A nanobody against a threonine-rich strand face of a DUF2190 family protein

The target is a DUF2190 family protein from Porticoccus sp., and the binder is a nanobody. The site poses a mixed chemical problem. Much of it is a face of β-strands lined with small residues, such as Ala46, Val47, Thr48, Val73, Thr75 and Thr88, which offer shallow surfaces and few charges. At one edge lies an acidic cluster, Asp78, Asp83 and Asp85, and a further acid, Asp27, sits in a loop beside Gly28. A binder therefore has to pack closely against small side chains while also answering negative charge. Every structure and every verdict on binding described here was computed, not measured.

Target sequence: MSDSPVPNKSDGNVNTSPIAFQRVSEDGAITLGTRVVFLTQASTLAVTLAAPTNPDLDGQIMTIVAQTAHAHVITATDLINGDNDTLTFGGAIGDSCDIYADGGEYFTGNLTNVTVG

Starting binder sequence: QVQLVEYGGGSVQAGGYLRLSCVASGSLDSFAYIGWYRQAPGKERELVASIARRGTTNYADSVKGRFTISRDNAKNTVYLQMNSLKPEDTAVYYCAAVGIDYPPRFYWGQGTQVTVSS

Co-folded model of the target and the binder:
């Protein structure tokens, strides 16, 4: 009998890989410090990103990917590209963006069907 | 308590127009995002148009050039002007909003029916 931890194929917010990732399956907050965020809810998500005030986050990139065909909304009020509030996903599986943390705020890159607003 | 109430639904012939209104119980500046969604029978709810707090708009491809979202902060109202309506636009239309503060959730209106007959 295996003594390993209970297997968690979908694992929710538990990360067992070398690259820190999370699955967001309900409204709530994204955990800072993860490299990949999968948006997995079968309906439209409302999610927040807190200010990346820990300087150890400077230069870190988070890639956010929609795994469900919904127009998910991520809110980081006044924090995106200087003063924008939201990342709005267009509603297709695979919609994605990169966000770069630096100096307590976020900067966007590689937007695929994601609107900064 | 956030409340959103939709107005302006109804029946119209193809090629016609309607204007929907979404009246919020408080200042629109308390929302990071306000959107119009629609749900046809047997289909999932889909985004139609949205407007961010700072004015950036977004539209579903199927409505670009025909629908316009706008806001009037003095009246706490977001509008959806729907022109060149098609039978495929028939659905219940919902107003939804996400706040700039907690909690991180959508607040939904109760919906208004739009029916476009050919």
């Amino acid at each position: 009998m295996s003594d390993s931890p209970v297997p968690n194929k979908s694992d929710g917010n538990v990360n067992t890989s070398p690259i820190a990732f999370q699955r967001v399956s309900e409204d709530g907050a994204i955990t800072l410090g993860t490299r990949v965020v999968f948006l997995t809810q079968a309906s439209t998500l409302a999610v927040t990103l807190a200010a990346p005030t820990n300087p150890d986050l400077d230069g870190q990139i988070m890639t956010i990917v929609a795994q469900t065909a919904h127009a998910h909304v991520i809110t980081a009020t006044d924090l995106i590209n200087g003063d924008n509030d939201t990342l709005t996903f267009g509603g297709a599986i695979g919609d994605s963006c990169d966000i770069y943390a630096d100096g307590g705020e976020y900067f966007t890159g590689n937007l695929t069907n994601v609107t900064v607003g | 308590q956030v409340q959103l109430v939709e107005y302006g639904g109804g029946s119209v012939q193809a090629g016609g127009y309607l204007r929907l209104s979404c009246v919020a119980s408080g200042s629109l500046d308390s929302f990071a995002y306000i959107g119009w969604y629609r749900q046809a029978p047997g289909k999932e709810r889909e985004l139609v148009a949205s407007i961010a707090r700072r004015g950036t708009t977004n539209y579903a491809d199927s409505v670009k050039g025909r629908f316009t979202i706008s806001r009037d902060n003095a009246k706490n109202t977001v509008y959806l002007q729907m022109n060149s309506l098609k039978p495929e636009d028939t659905a219940v239309y919902y107003c939804a909003a996400v706040g700039i503060d907690y909690p991180p959730r959508f607040y939904w209106g109760q919906g208004t029916q739009v029916t476009v007959s050919s």

Residues are numbered sequentially along each chain, not by an antibody scheme. In the starting model, the binder's CDR2 placed Arg53 and Arg54 in salt bridges with the target's Asp78 and Asp85. Its CDR3 laid Phe106 on Thr44, Leu45, Ala46 and Val73, and Pro104 on Gly28 and Thr48. This design was the first reference.

The first mutation was tyrosine 33 to threonine, in CDR1. The affinity annotation was a predicted improvement over the reference, and the mutant became the new reference. Tyr33 had packed on the target's Val73 and Thr88; Thr33 kept only Val73. Fewer contacts do not explain a gain, though a smaller side chain may simply have suited this surface of small residues better.

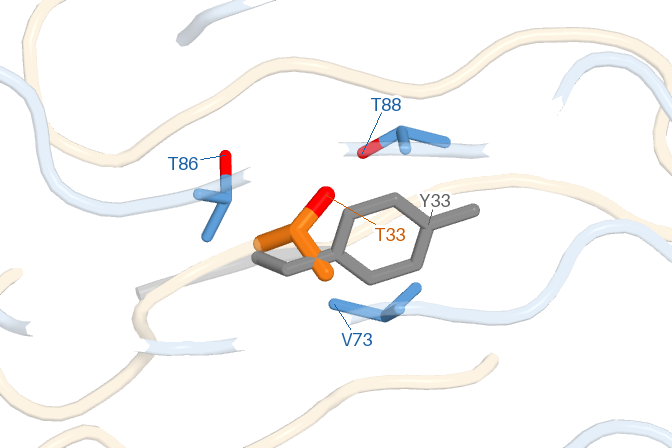
Tyrosine 33 to threonine, with the old side chain in gray, the new one in orange and the target's Val73, Thr86 and Thr88 in blue. The close-ups each come from a single predicted structure, whose polar contacts are dashed; the description keeps to bonds found in a majority of the models.

The next mutant carried arginine 105 to asparagine, in CDR3. Modeling suggested that the binder lost much of its affinity for the target, so the reference stood. Arg105 had made only slight contact with the target's Asp27 and Ala46, and the mutant's side chain could not be placed reliably. The likely cost was the positive charge near Asp27, which asparagine does not supply.

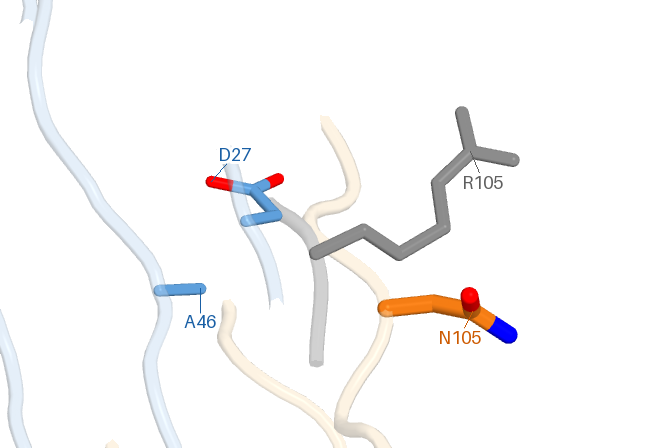
Arginine 105 to asparagine, laid onto the earlier design's pose, with the target's Asp27 and Ala46.

Two mutations then came together: asparagine 58 to glutamine in CDR2 and phenylalanine 106 to tyrosine in CDR3. Against the reference, the pair likely lost on binding by a wide margin, and it was not kept. Asn58 had grazed the target's Thr88 and Thr115, while Phe106 had packed on Thr44, Leu45, Ala46 and Val73. Neither new side chain had a dependable position. Tyrosine's added hydroxyl may have sat poorly in that largely apolar setting, but the longer glutamine could equally be responsible.

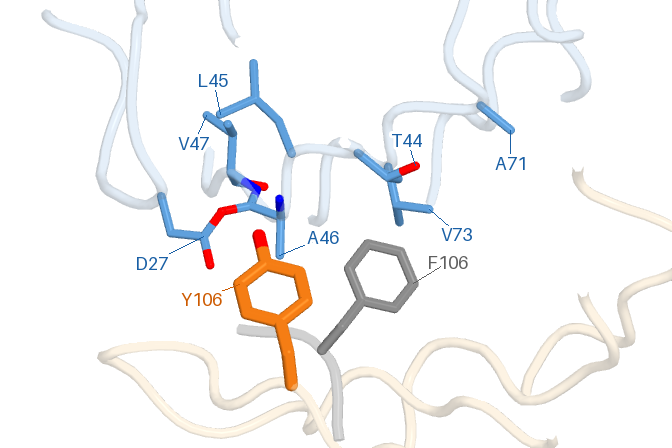
Phenylalanine 106 to tyrosine, laid onto the earlier design's pose, with the target's Asp27, Thr44, Leu45, Ala46, Val47, Ala71 and Val73.

Proline 104 to tyrosine followed, in CDR3. Versus the reference, the mutant was predicted to bind worse, and the reference was unchanged. Pro104 had packed on the target's Gly28, Val47 and Thr48. Tyr104 kept Thr48, added packing on Thr75 and gained a hydrogen bond to Thr77, but gave up Gly28 and Val47, and the binder's Val98 no longer packed on Ala46. The new contacts evidently did not compensate; losing proline's compact, rigid ring may have mattered more.

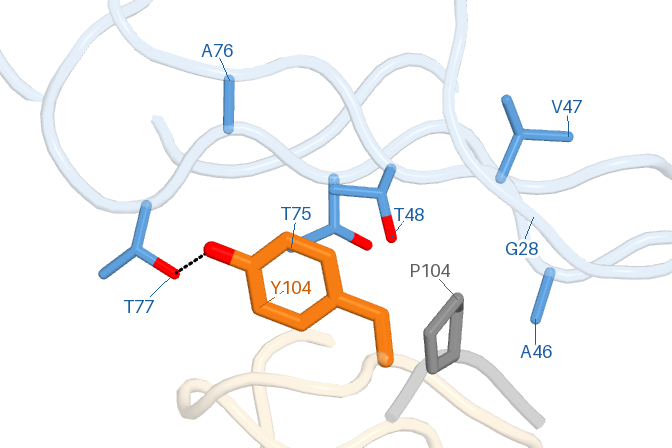
Proline 104 to tyrosine, with the target's Gly28, Ala46, Val47, Thr48, Thr75, Ala76 and Thr77.

In CDR2, the mutation was arginine 53 to lysine. Its predicted effect on the binder's hold on the target was a looser one, and arginine stayed in the reference. Arg53 had formed a salt bridge with the target's Asp78 and Asp85, whereas Lys53 only brushed Asp85. Thr33 also lost its packing on Val73, and the backbone hydrogen bond from the binder's Ile100 to Thr77 disappeared. Both side chains are positive, so charge alone seems insufficient; arginine's broader charged group probably serves two aspartates better.

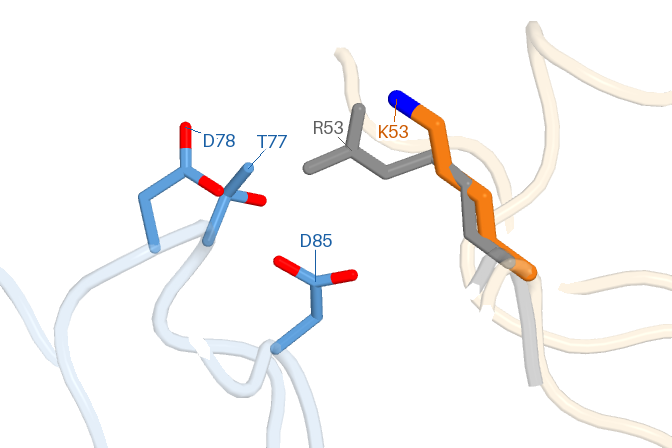
Arginine 53 to lysine, with the target's Thr77, Asp78 and Asp85.

Position 104 was revisited with proline to glutamate. The affinity annotation was a large predicted decline from the reference, which was retained. The proline's packing on the target's Gly28, Val47 and Thr48 was the contact at stake, and the model gave Glu104 no trustworthy placement. The mutation replaced a compact, uncharged ring with a flexible, negative side chain, a plausible reason for the loss.

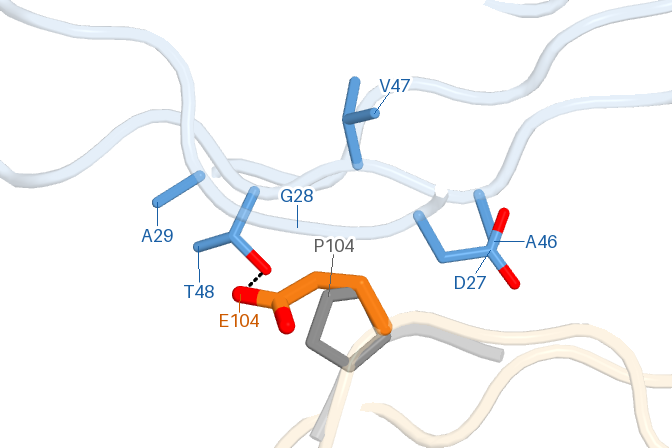
Proline 104 to glutamate, with the target's Asp27, Gly28, Ala29, Ala46, Val47 and Thr48.

The following mutant combined threonine 33 to asparagine in CDR1 with alanine 52 to leucine in CDR2. Modeling suggested that the binder lost a great deal of affinity for the target, and neither mutation was adopted. Thr33 had packed on the target's Val73 and Ala52 on Gly117, but the positions of both replacements were uncertain. Leucine is much bulkier than alanine and asparagine more polar than threonine; either change could have hurt, and the pair does not say which.

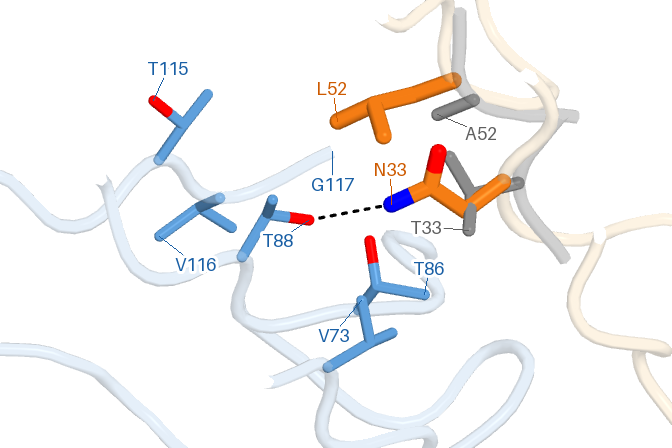
Threonine 33 to asparagine and alanine 52 to leucine, with the target's Val73, Thr86, Thr88, Thr115, Val116 and Gly117.

Alanine 52 to threonine was then tested alone. Against the reference, it likely won on binding, and Thr52 was carried forward. Like the alanine before it, Thr52 packed on the target's Gly117, and the neighboring Arg54 now packed there too. The modest increase in size may have filled space beside a residue that has no side chain of its own.

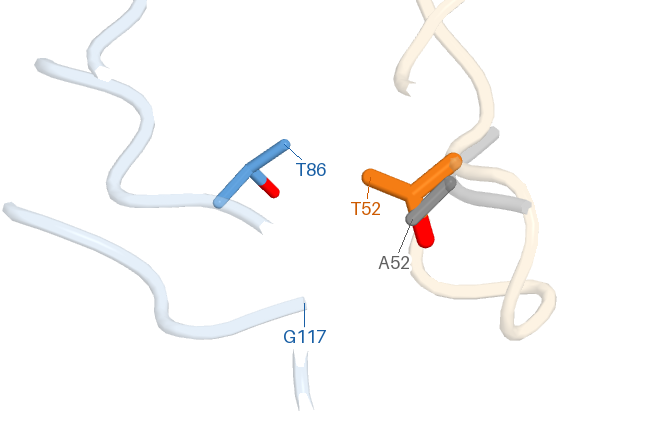
Alanine 52 to threonine, with the target's Thr86 and Gly117.

Proline 104 to isoleucine came next. Versus the reference, this mutant was predicted to bind far worse, so proline remained. Ile104 still packed on the target's Thr48 and picked up Ala46 and Thr75, while contact with Gly28 and Val47 was lost. That exchange does not account for so large a drop. Isoleucine is apolar, as proline is, but lacks the ring that restrains the backbone, which may be the more telling difference.

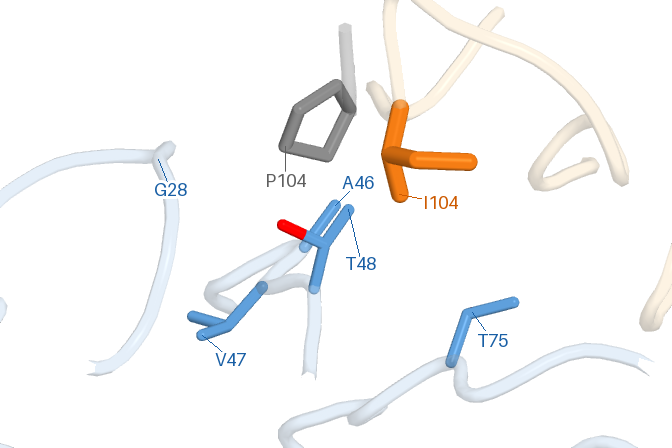
Proline 104 to isoleucine, with the target's Gly28, Ala46, Val47, Thr48 and Thr75.

At the other CDR3 anchor, the mutation was phenylalanine 106 to aspartate. The predicted effect on the binder's hold on the target was a much looser one, and the reference kept its phenylalanine. The aromatic ring had packed on the target's Thr44, Leu45, Ala46 and Val73; Asp106 could not be positioned with any certainty. A small, negative side chain is a poor substitute for a large apolar one beside leucine and valine, which probably explains the result.

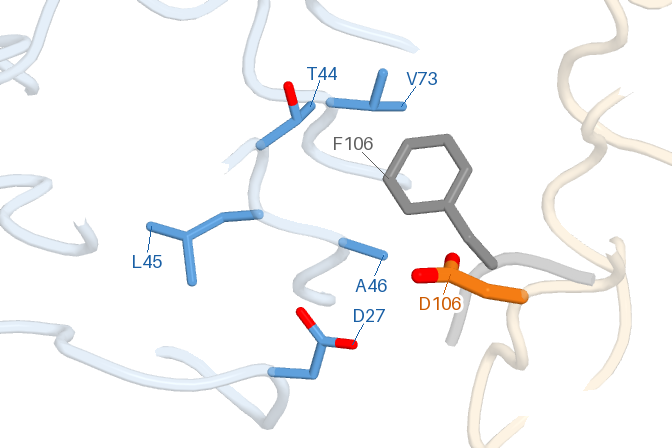
Phenylalanine 106 to aspartate, laid onto the earlier design's pose, with the target's Asp27, Thr44, Leu45, Ala46 and Val73.

Arginine 105 was tried again, this time to methionine. The affinity annotation was a large predicted decline from the reference, and the mutation was dropped. Met105 made the same slight contacts with the target's Asp27 and Ala46 as the arginine had, though Arg54 stopped packing on Gly117. Since methionine is long but uncharged, the missing positive charge near Asp27 is the likeliest cause.

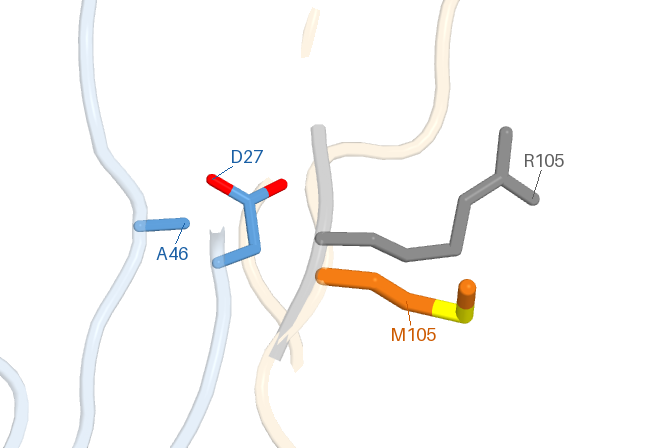
Arginine 105 to methionine, with the target's Asp27 and Ala46.

Arginine 53 to lysine was repeated, now in the background containing Thr52. Modeling suggested that the binder again lost affinity for the target, and the reference did not change. The salt bridge with the target's Asp78 and Asp85 gave way to a glancing contact with Asp85. Arg54 partly adapted, gaining a salt bridge with Asp83 and packing on Asn84 while leaving Gly117. That shift apparently did not make up for what arginine 53 had provided.

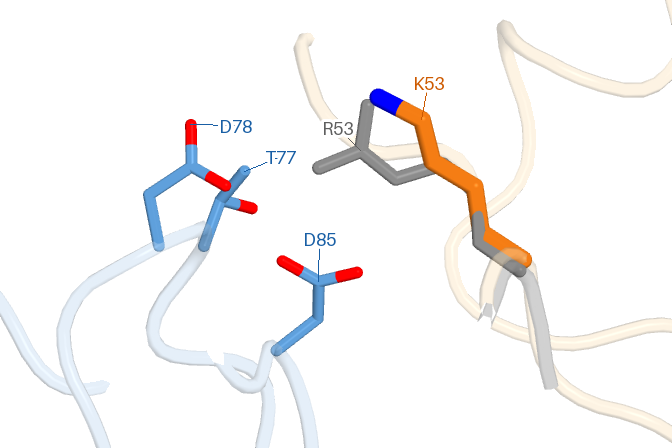
Arginine 53 to lysine in the Thr52 background, with the target's Thr77, Asp78 and Asp85.

Two CDR2 mutations were then paired: arginine 54 to leucine and asparagine 58 to serine. Against the reference, the double mutant likely lost on binding, and heavily, so both original residues stayed. Arg54 had formed a salt bridge with the target's Asp78 and Asp85, used its side chain to hydrogen-bond the backbone of Asp83, and packed on Asp85 and Gly117. Leu54 merely packed on Asp83. Asn58 had packed on Thr88 and hydrogen-bonded to Thr115, but Ser58 just grazed Thr115. Removing a positive charge from an acidic cluster would be expected to hurt, yet the shorter serine may have contributed.

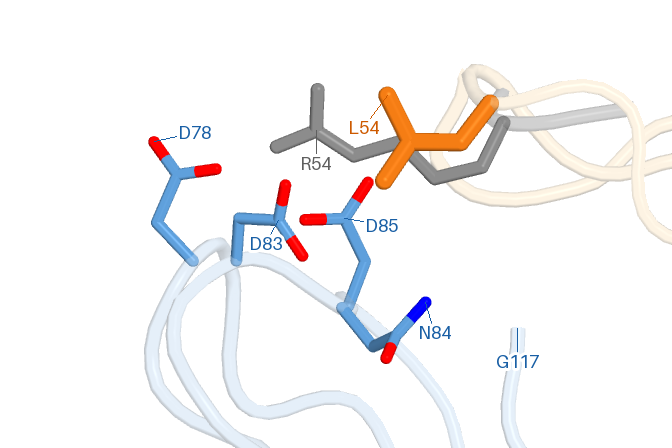
Arginine 54 to leucine, with the target's Asp78, Asp83, Asn84, Asp85 and Gly117.

Another pair fell in CDR3: tyrosine 102 to leucine and proline 103 to glutamate. Versus the reference, this mutant was predicted to bind better, and both mutations entered the new reference. Neither original residue had made steady contact with the target. Leu102 now packed on Thr48 and Ala50, and Glu103 lightly touched Thr48. Elsewhere, the binder's framework Glu44 began packing on His70, while Val98 lost its packing on Ala46. Leucine's new apolar contact is a plausible source of the gain, but the two mutations were never separated.

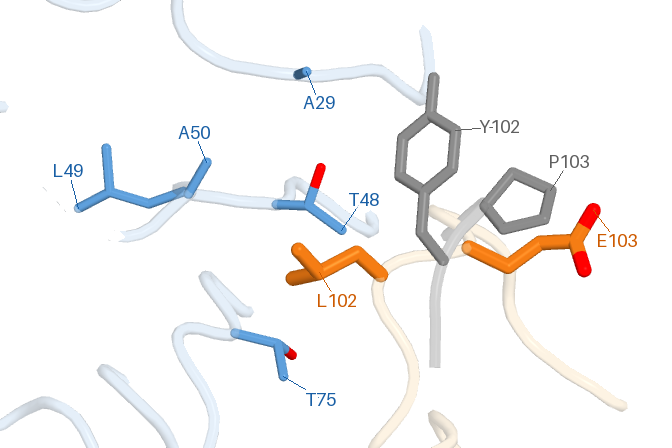
Tyrosine 102 to leucine and proline 103 to glutamate, with the target's Ala29, Thr48, Leu49, Ala50 and Thr75.

Histidine was next placed at two positions at once, arginine 53 to histidine and proline 104 to histidine. The predicted effect on the binder's hold on the target was a far looser one, and the reference was left alone. Arg53 had held its salt bridge with the target's Asp78 and Asp85, and Pro104 had packed on Asp27, Gly28 and Thr48. Neither histidine could be located confidently. Histidine is mostly uncharged at neutral pH, so a weakened answer to the aspartates is one possible reason; the loss of proline is another.

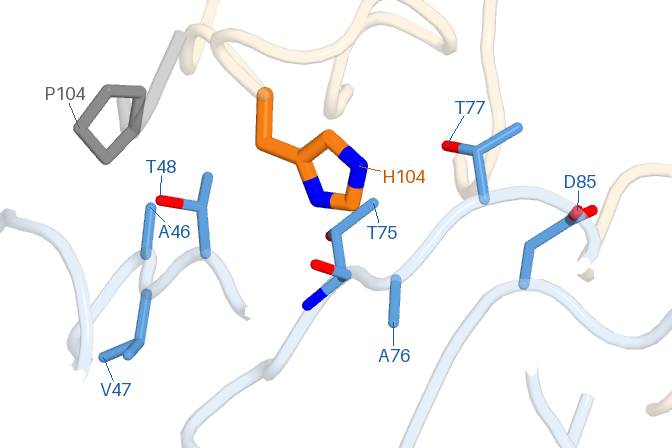
Proline 104 to histidine, laid onto the earlier design's pose, with the target's Ala46, Val47, Thr48, Thr75, Ala76, Thr77 and Asp85.

Arginine 54 to alanine tested that position by itself. The affinity annotation was a predicted decline from the reference, and arginine was kept. In this reference Arg54 had only light contact with the target's Asp83, Asn84, Asp85 and Gly117, and Ala54 retained just a trace of the last. Glu44 also lost its packing on His70. Even loosely placed, a positive charge near these acids was probably useful.

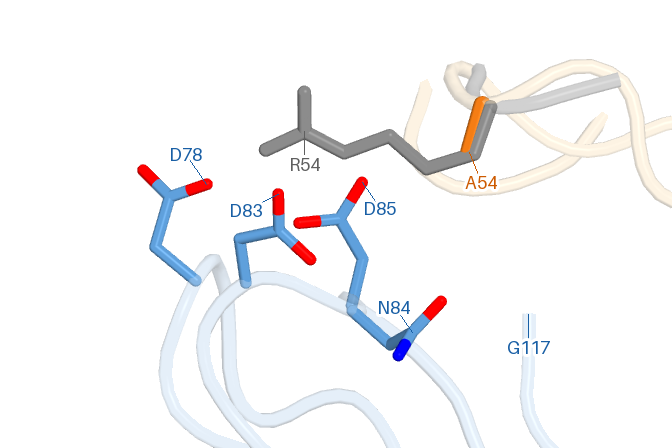
Arginine 54 to alanine, with the target's Asp78, Asp83, Asn84, Asp85 and Gly117.

Another double mutant joined asparagine 58 to threonine in CDR2 with valine 98 to tryptophan in CDR3. Modeling suggested that the binder lost much of its affinity for the target, and the reference was not replaced. Asn58 had packed on the target's Thr88 and hydrogen-bonded to Thr115, while Val98 had lightly touched Ala46, Val73 and Thr75. Neither replacement settled into a dependable position. Tryptophan may be too bulky there, but the change at Asn58 could also have been at fault.

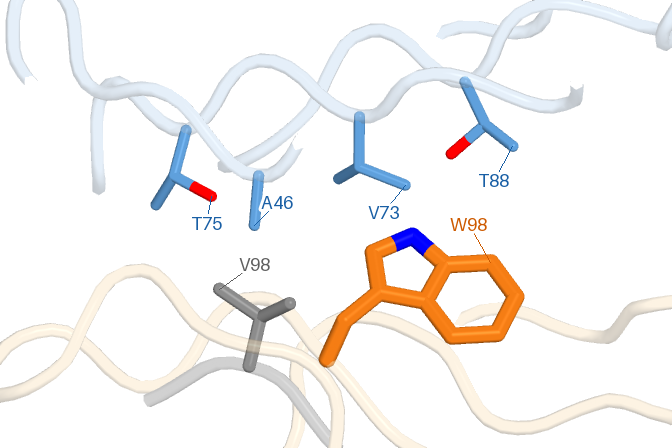
Valine 98 to tryptophan, with the target's Ala46, Val73, Thr75 and Thr88.

The best design overall was therefore the reference carrying Thr33, Thr52, Leu102 and Glu103, predicted to bind far better than the starting nanobody.

Best binder sequence: QVQLVEYGGGSVQAGGYLRLSCVASGSLDSFATIGWYRQAPGKERELVASITRRGTTNYADSVKGRFTISRDNAKNTVYLQMNSLKPEDTAVYYCAAVGIDLEPRFYWGQGTQVTVSS

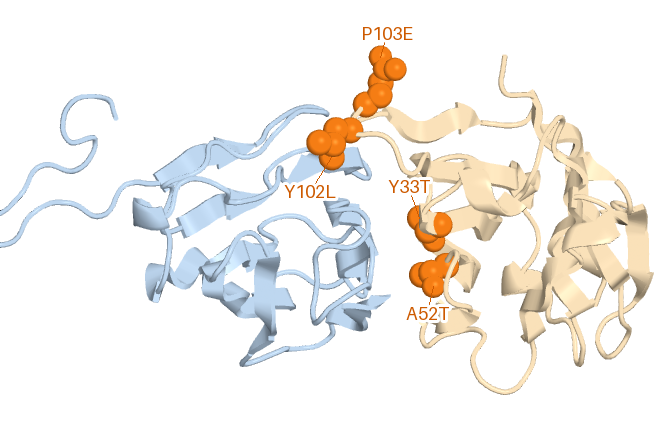
The whole final complex, with the target in pale blue, the binder in pale orange and the side chains that differ from the start as orange spheres.

Taken together, the predictions favor a binder that meets the acidic edge with arginine and the strand face with compact or apolar side chains. Position 53 wants arginine, which bridges Asp78 and Asp85; lysine was predicted to be weaker in both backgrounds. Position 54 also favors arginine, since alanine alone was predicted to cost affinity. Position 105 needs a positive charge near Asp27, even though its contacts look minor, and uncharged replacements are best avoided.

On the strand face, position 106 calls for a large apolar ring against Leu45, Ala46 and Val73. Aspartate was clearly disfavored; tyrosine is doubtful, having been tried only alongside another mutation. Proline should stay at 104: tyrosine, isoleucine and glutamate each fared worse on their own, even where new contacts formed. Threonine is favored at 33 over tyrosine and at 52 over alanine. Leucine at 102, with glutamate at 103, is favored as a pair, with the credit unassigned. Asparagine at 58, which contacts Thr88 and Thr115, and valine at 98 are sensible to keep, although their replacements were tested only in combinations. The broader caution is that added bulk or extra contacts did not reliably bring a predicted gain here.